A tyrosine on a strand of the TnpV protein stands out in the site studied here, where several side chains of a 94-residue minibinder gather around it. The site continues along the target's strands and an adjoining loop to a helical surface.

Target sequence: MELNFIKCGDYYVPDIKLKETNIRLGKWGRMRKEYLRLAQPITFSEMVLSETLYEHCAEIEETAKKRLEIIIPQLAKAYGVTEQLKAENQIEWVRQMNACVAQAEETIKGELIYC

Starting binder: GSSMKIYFLTFKKDEKTGKPVLVHLQIFPSYEEALESVESVLKRVDEPGLLRILLSFRKKDGSYSRIFKTVKDLSVESIKETLKEAYDEYEALQ

Predicted complex (target, then binder):
């Protein structure tokens, strides 16, 4: 990308004009953005300059949601979190389902967010 | 969404001309993200480098305006103070 410069005293500073963003991020997209900002600051700045940051984080958001829809039922099946368990012991069903969700979310963090 | 962006600019004196030359920049899309990143920014500033803060924003008429500040000391406190001064000026223009 070719940068234009403008003079501010003795300094030549970049004259960069970036578009406003209208993309709203959910929790996964915001988590990805924070990770890039703190852990990969060069990548973060490159994505701001190329105007791709929010589109990337939105894509991560949608991928995370779609994967959770798949992973959570698979974990529930693997750990016997069934309709029969719910009928017999609803409190335990909720506890085990929450554990499945937590495990699925840790998978999402490792595969999509913190890489 | 705001058009405001905050730049941390690192300059180095050109040995041949004596003029400052931009060698590194980091961009943040909000005051809060820039403020939270000051410690990380400071870790990347070399001792011979000069740090400046540029706040760029679009005015109501569509043109761009800039607030350019010199950081007095390479310390977290001084950088945050300078950033706040730039942001307060920006807010006063809104």
């Amino acid at each position: 990308m070719e940068l234009n410069f403008i003079k501010c005293g003795d300094y030549y500073v970049p004259d960069i004009k970036l578009k406003e963003t209208n993309i709203r991020l959910g929790k996964w997209g915001r988590m990805r953005k924070e990770y890039l900002r703190l852990a990969q600051p060069i990548t973060f700045s490159e994505m701001v300059l190329s105007e791709t940051l929010y589109e990337h984080c939105a894509e991560i958001e949608e991928t995370a949601k779609k994967r959770l829809e798949i992973i959570i039922p698979q974990l529930a099946k693997a750990y016997g979190v069934t309709e029969q368990l719910k009928a017999e012991n609803q409190i335990e069903w909720v506890r085990q389902m929450n554990a499945c969700v937590a495990q699925a979310e840790e998978t999402i963090k490792g595969e999509l967010i913190y890489c | 969404g705001s058009s405001m962006k905050i730049y941390f600019l690192t300059f180095k004196k050109d040995e041949k001309t004596g003029k400052p030359v931009l060698v590194h920049l980091q961009i943040f899309p909000s005051y809060e993200e820039a403020l939270e990143s000051v410690e990380s920014v400071l870790k990347r500033v070399d001792e011979p480098g000069l740090l400046r803060i540029l706040l760029s924003f679009r005015k109501k008429d569509g043109s761009y305006s800039r607030i350019f500040k010199t950081v007095k000391d390479l310390s977290v406190e001084s950088i945050k103070e300078t950033l706040k001064e730039a942001y307060d000026e920006y807010e006063a223009l809104q």

All structures and binding outcomes are computed predictions, not measurements. Each candidate is compared with the parent sequence, the best design up to that point.

Relative to the starting binder, the candidate carrying F68M shows a predicted loss of affinity. Binder Phe68, on strand 4, rests against target Cys8, Tyr11 and Val13, whereas methionine yields no reliable complex. A flat ring probably covers this patch better than a flexible chain.

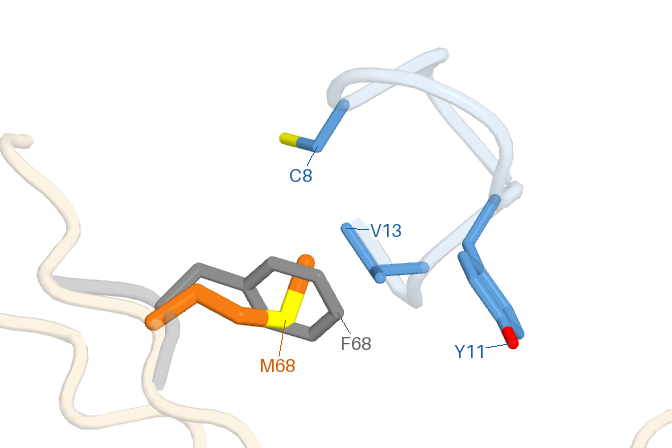
F68M is shown with target Cys8, Tyr11 and Val13 (old side chain gray, new orange, target blue). These views use one predicted model apiece and draw its polar contacts as dashes; some don't hold up in repeat predictions, and the text doesn't count them.

Bearing R58N, the binder is predicted to bind much less strongly. Its Arg58, on strand 3, has no steady target contact, and the candidate's placement is uncertain, so contacts do not explain the loss.

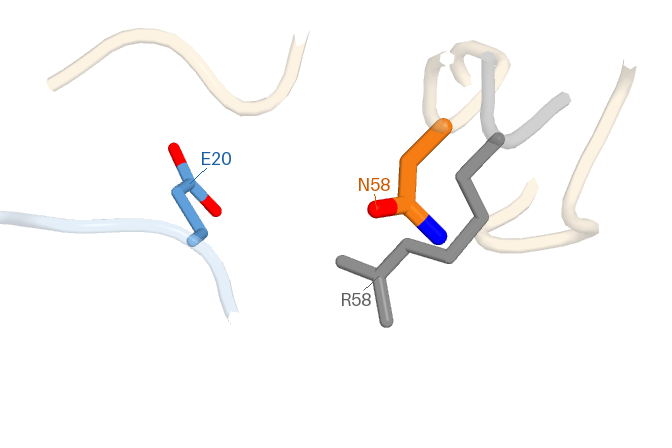
R58N is shown with target Glu20.

With S2D+I27E+Y64A, the binder is expected to bind far less avidly. In the parent sequence, Ser2 grazes target Glu20, Ile27 meets target Val48 and Leu49, and Tyr64 lies along target Lys17. No dependable pose remains. A carboxylate beside valine and leucine is a plausible cause, though not an isolated one.

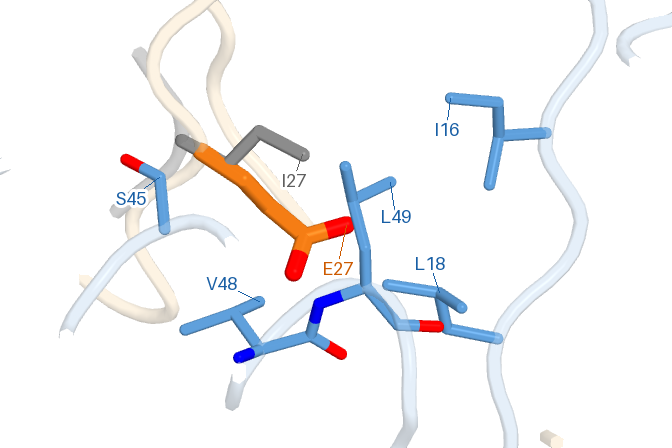
I27E is shown with target Ser45, Val48 and Leu49.

Modelling suggests that Y7Q+F11Y+L22F greatly enhances recognition of the target. On strand 1, binder Gln7 retains the contact with target Ile16, while binder Tyr11 still meets target Tyr11 and adds a hydrogen bond to the backbone of target Tyr12. On strand 2, binder Phe22 offers a broader face than leucine to target Phe5 and Pro14. Elsewhere, binder Leu25 gains target Pro14 and Leu49, although binder Tyr64 loses its contacts. The swaps share the credit, and this candidate becomes the parent sequence.

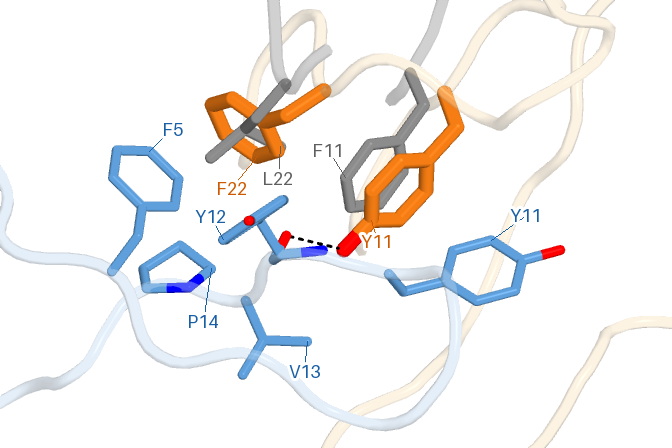
L22F and F11Y are shown with target Phe5, Tyr11, Tyr12 and Pro14.

Under S2N+K19E+F28A, predicted affinity falls sharply. Binder Ser2 and Lys19 make little contact in the parent sequence, but binder Phe28 lies against target Arg37 and Phe44. Removing that ring may be why no convincing complex emerges, though the charge reversal could contribute.

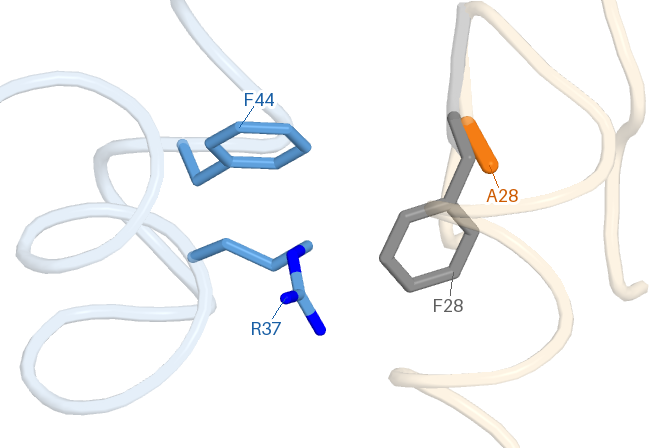
F28A is shown with target Arg37 and Phe44.

Compared with the parent sequence, the binder carrying Y11W shows a large loss of computed affinity and cannot be placed reliably. Tryptophan is bulkier and lacks a hydroxyl, so it probably cannot both fit against target Tyr11 and bond to the backbone of target Tyr12.

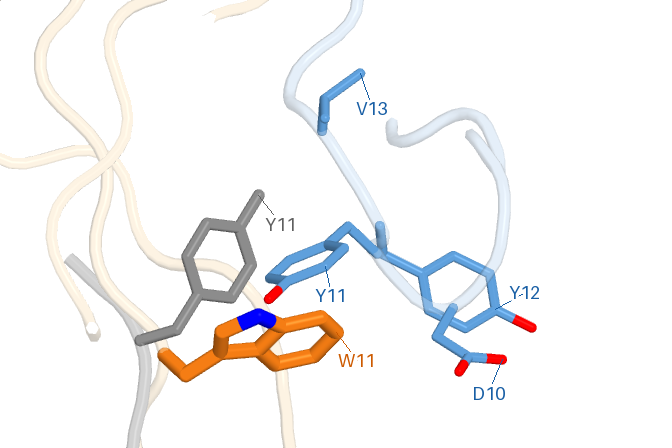
Y11W is shown with target Tyr11 and Tyr12.

Bearing F22I+L50V+F57R, the binder is predicted to bind far more weakly. Its Ile22 keeps target Pro14 but loses target Phe5, its shorter Val50 only brushes target Tyr11, and its Arg57 gives up a marginal contact with target Leu18. The hydrogen bond from binder Arg52 to target Tyr11 also disappears, suggesting a looser fit across the target's strands.

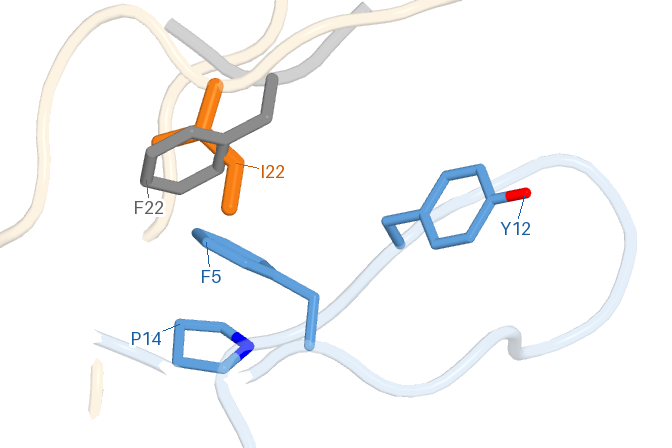
F22I is shown with target Phe5 and Pro14.

With Y11F+Y31L+F68I, binding is expected to be much less avid, and no clear pose results. Binder Tyr31 has no steady contact to lose. The other swaps remove the hydroxyl directed at target Tyr12 and the ring covering target Cys8, Tyr11 and Val13, either of which could matter.

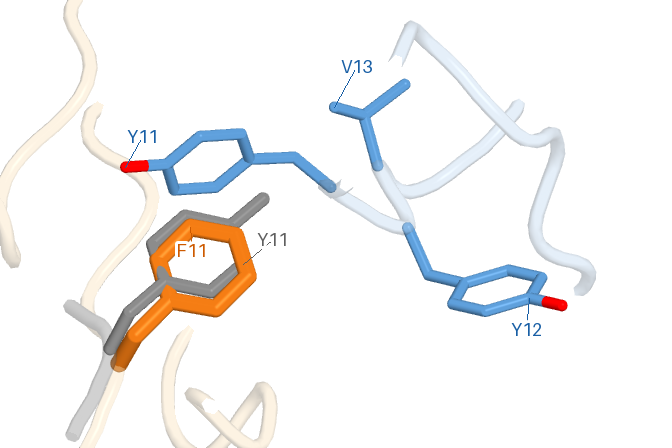
Y11F is shown with target Tyr11, Tyr12 and Val13.

The model suggests that K5Y+E36Q+R58E severely hinders recognition. In the parent sequence, Lys5 touches target Ile16, Leu18 and Val48, Glu36 forms a salt bridge with target Arg37, and Arg58 now reaches target Leu18. All three swaps alter charge, and without a trustworthy pose their effects cannot be separated.

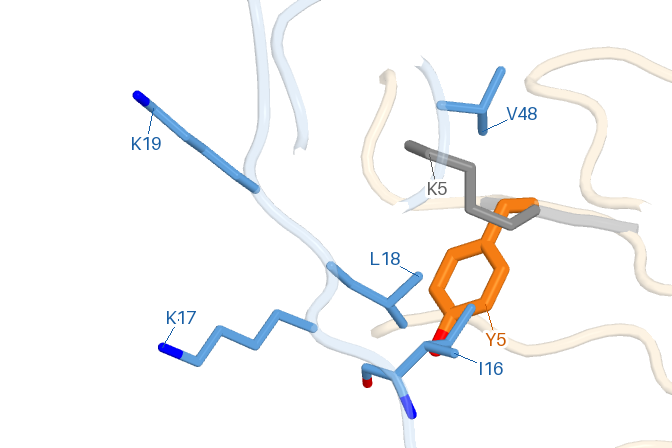
K5Y is shown with target Ile16, Leu18 and Val48.

Under S3E+Y11W+F68R, modelled affinity drops steeply and the binding mode is unresolved. Y11W is already costly alone. In addition, binder Arg68 would bring charge to the largely nonpolar patch around target Val13, and binder Glu3 would sit near the like charge of target Glu20.

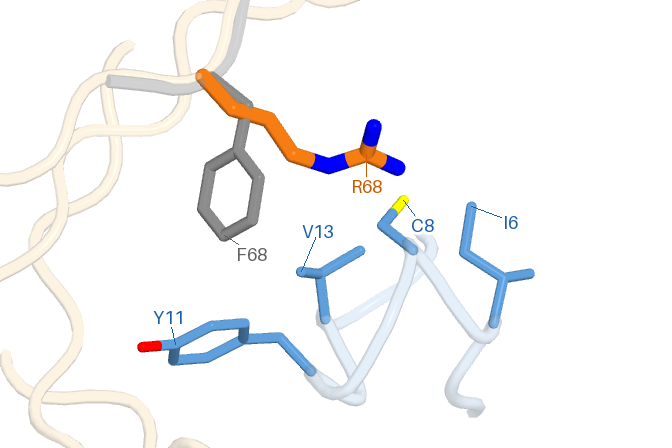
F68R is shown with target Cys8, Tyr11 and Val13.

Against the parent sequence, the candidate carrying S2R+F22M+R66L shows a large predicted loss of affinity, with no credible pose. Binder Ser2 is peripheral, but the other swaps remove the ring against target Phe5 and Pro14 and the charge paired with target Asp15. Both losses may contribute.

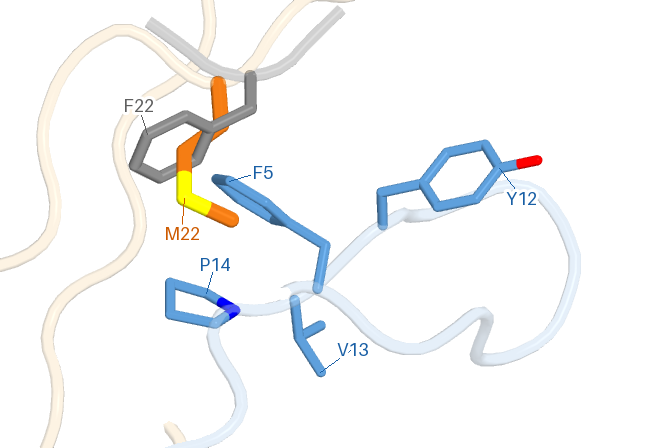
F22M is shown with target Phe5 and Pro14.

Bearing P29F, the binder is computed to bind much less strongly. Its Pro29, in the loop before helix 1, nestles against target Phe44 and Tyr54. Phenylalanine instead meets target Leu18 and Val48 in a shifted pose, and binder Lys5 and Gln7 lose target Ile16. Proline's compact, rigid shape probably helps seat this loop.

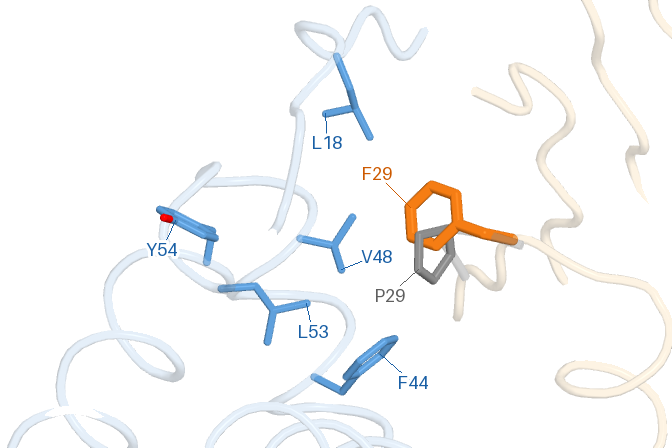
P29F is shown with target Leu18, Phe44, Val48 and Tyr54.

With Y11W+F22M+E33M, the binder is expected to bind far less avidly, and its position is uncertain. Y11W could account for this alone, so the cost of losing the ring at target Phe5 or the salt bridge to target Lys33 is unknown.

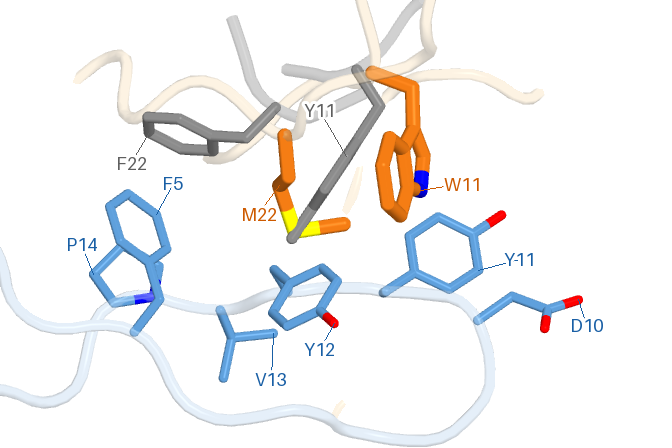
F22M and Y11W are shown with target Phe5, Tyr11 and Pro14.

Modelling suggests that K5F enhances recognition. Binder Phe5, on strand 1, keeps lysine's contacts with target Ile16 and Leu18, though not Val48, and an uncharged ring plausibly suits these aliphatic neighbours better. Binder Glu33 regains a salt bridge with target Arg37 and binder Tyr64 returns to target Lys17, while binder Gln7, Ser56 and Arg58 lose contacts. The swap joins the parent sequence.

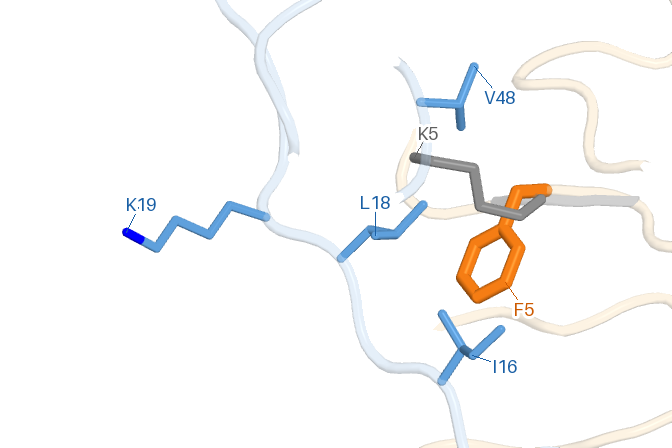
K5F is shown with target Ile16, Leu18 and Val48.

Under R52W, predicted affinity moves far downward. Binder Arg52, on strand 3, both lies against target Tyr11 and hydrogen-bonds to it, whereas tryptophan keeps only the packing. Binder Tyr11 also loses its bond to target Tyr12. New contacts elsewhere apparently cannot replace these polar links.

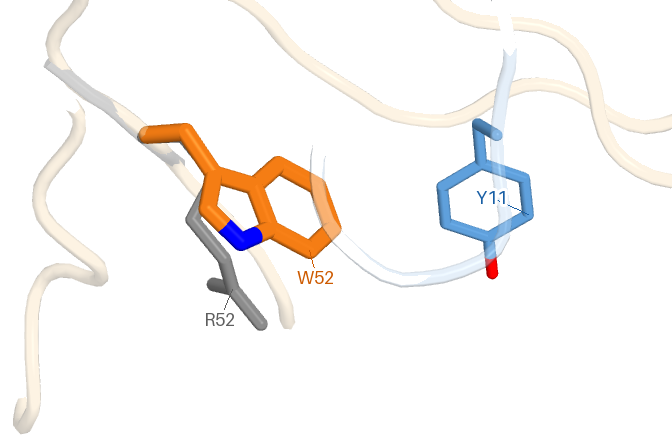
R52W is shown with target Tyr11.

Compared with the parent sequence, the binder carrying Y11I+L25V+L54I shows a large loss of modelled affinity. Its Ile11 still touches target Tyr11 but has no hydroxyl for target Tyr12, and its Val25 no longer holds target Pro14 or Leu49. Binder Ile54 retains target Val13, making the other two swaps likelier causes.

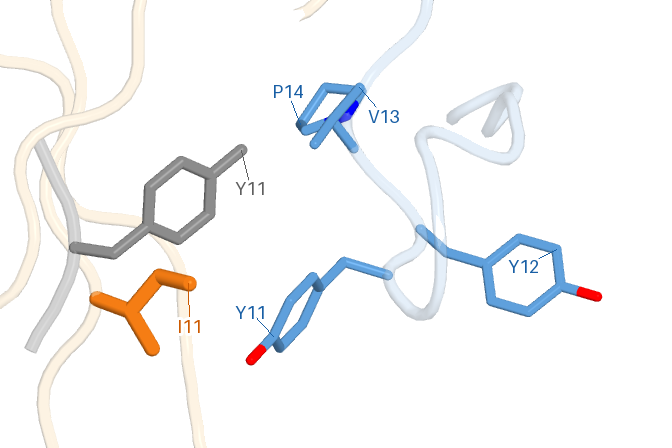
Y11I is shown with target Tyr11 and Tyr12.

Bearing F28V+L50H+R66F, the binder is predicted to bind much more weakly. Its Val28 keeps target Arg37 and Phe44, while its His50 loses a faint contact with target Tyr11. Binder Phe66 covers target Ile6 and Cys8 but forfeits the salt bridge to target Asp15, and the hydrogen bond to target Tyr12 is lost again. These polar losses may outweigh the added packing.

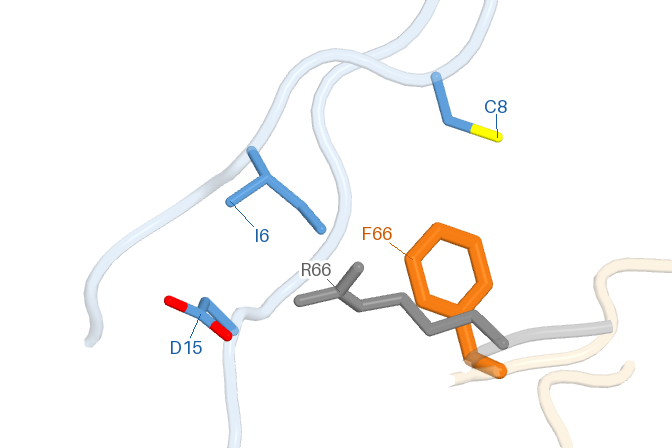
R66F is shown with target Ile6, Cys8 and Asp15.

The best design overall carries K5F+Y7Q+F11Y+L22F and is predicted to bind far more strongly than the starting binder.

Final binder: GSSMFIQFLTYKKDEKTGKPVFVHLQIFPSYEEALESVESVLKRVDEPGLLRILLSFRKKDGSYSRIFKTVKDLSVESIKETLKEAYDEYEALQ

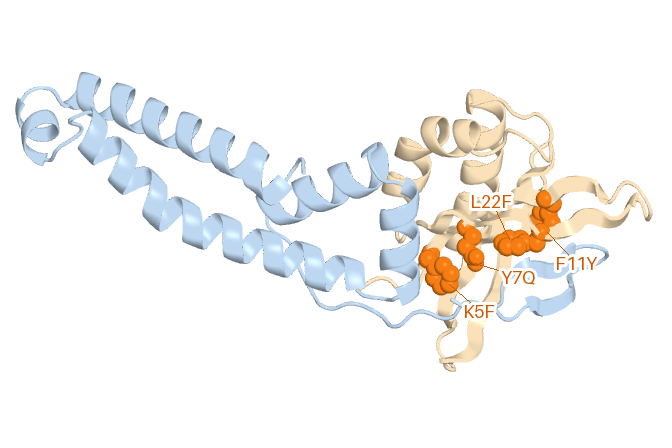
The final complex shows the target in pale blue, the binder in pale orange and side chains that differ from the start as orange spheres.

The predictions favor a binder that surrounds target Tyr11 with both packing and hydrogen bonds. Single swaps support tyrosine at binder position 11, bonded to the backbone of target Tyr12, together with arginine at 52 and phenylalanine at 68. They also support phenylalanine at binder position 5, against target Ile16 and Leu18, and proline at 29, against target Phe44 and Tyr54. Binder Arg58 is favored for reasons the contacts leave unclear.

Combined swaps point more tentatively to binder Phe22 over target Phe5 and Pro14, and to nonpolar binder Leu25, Ile27 and Phe28 along the target's helical surface. They are also consistent with keeping binder Arg66 opposite target Asp15, and binder Glu33 and Glu36 near target Lys33 and Arg37. The predictions disfavor tryptophan at binder positions 11 and 52, phenylalanine at 29, removal of the ring at 68, and sets of swaps that trim nonpolar contacts or sacrifice salt bridges.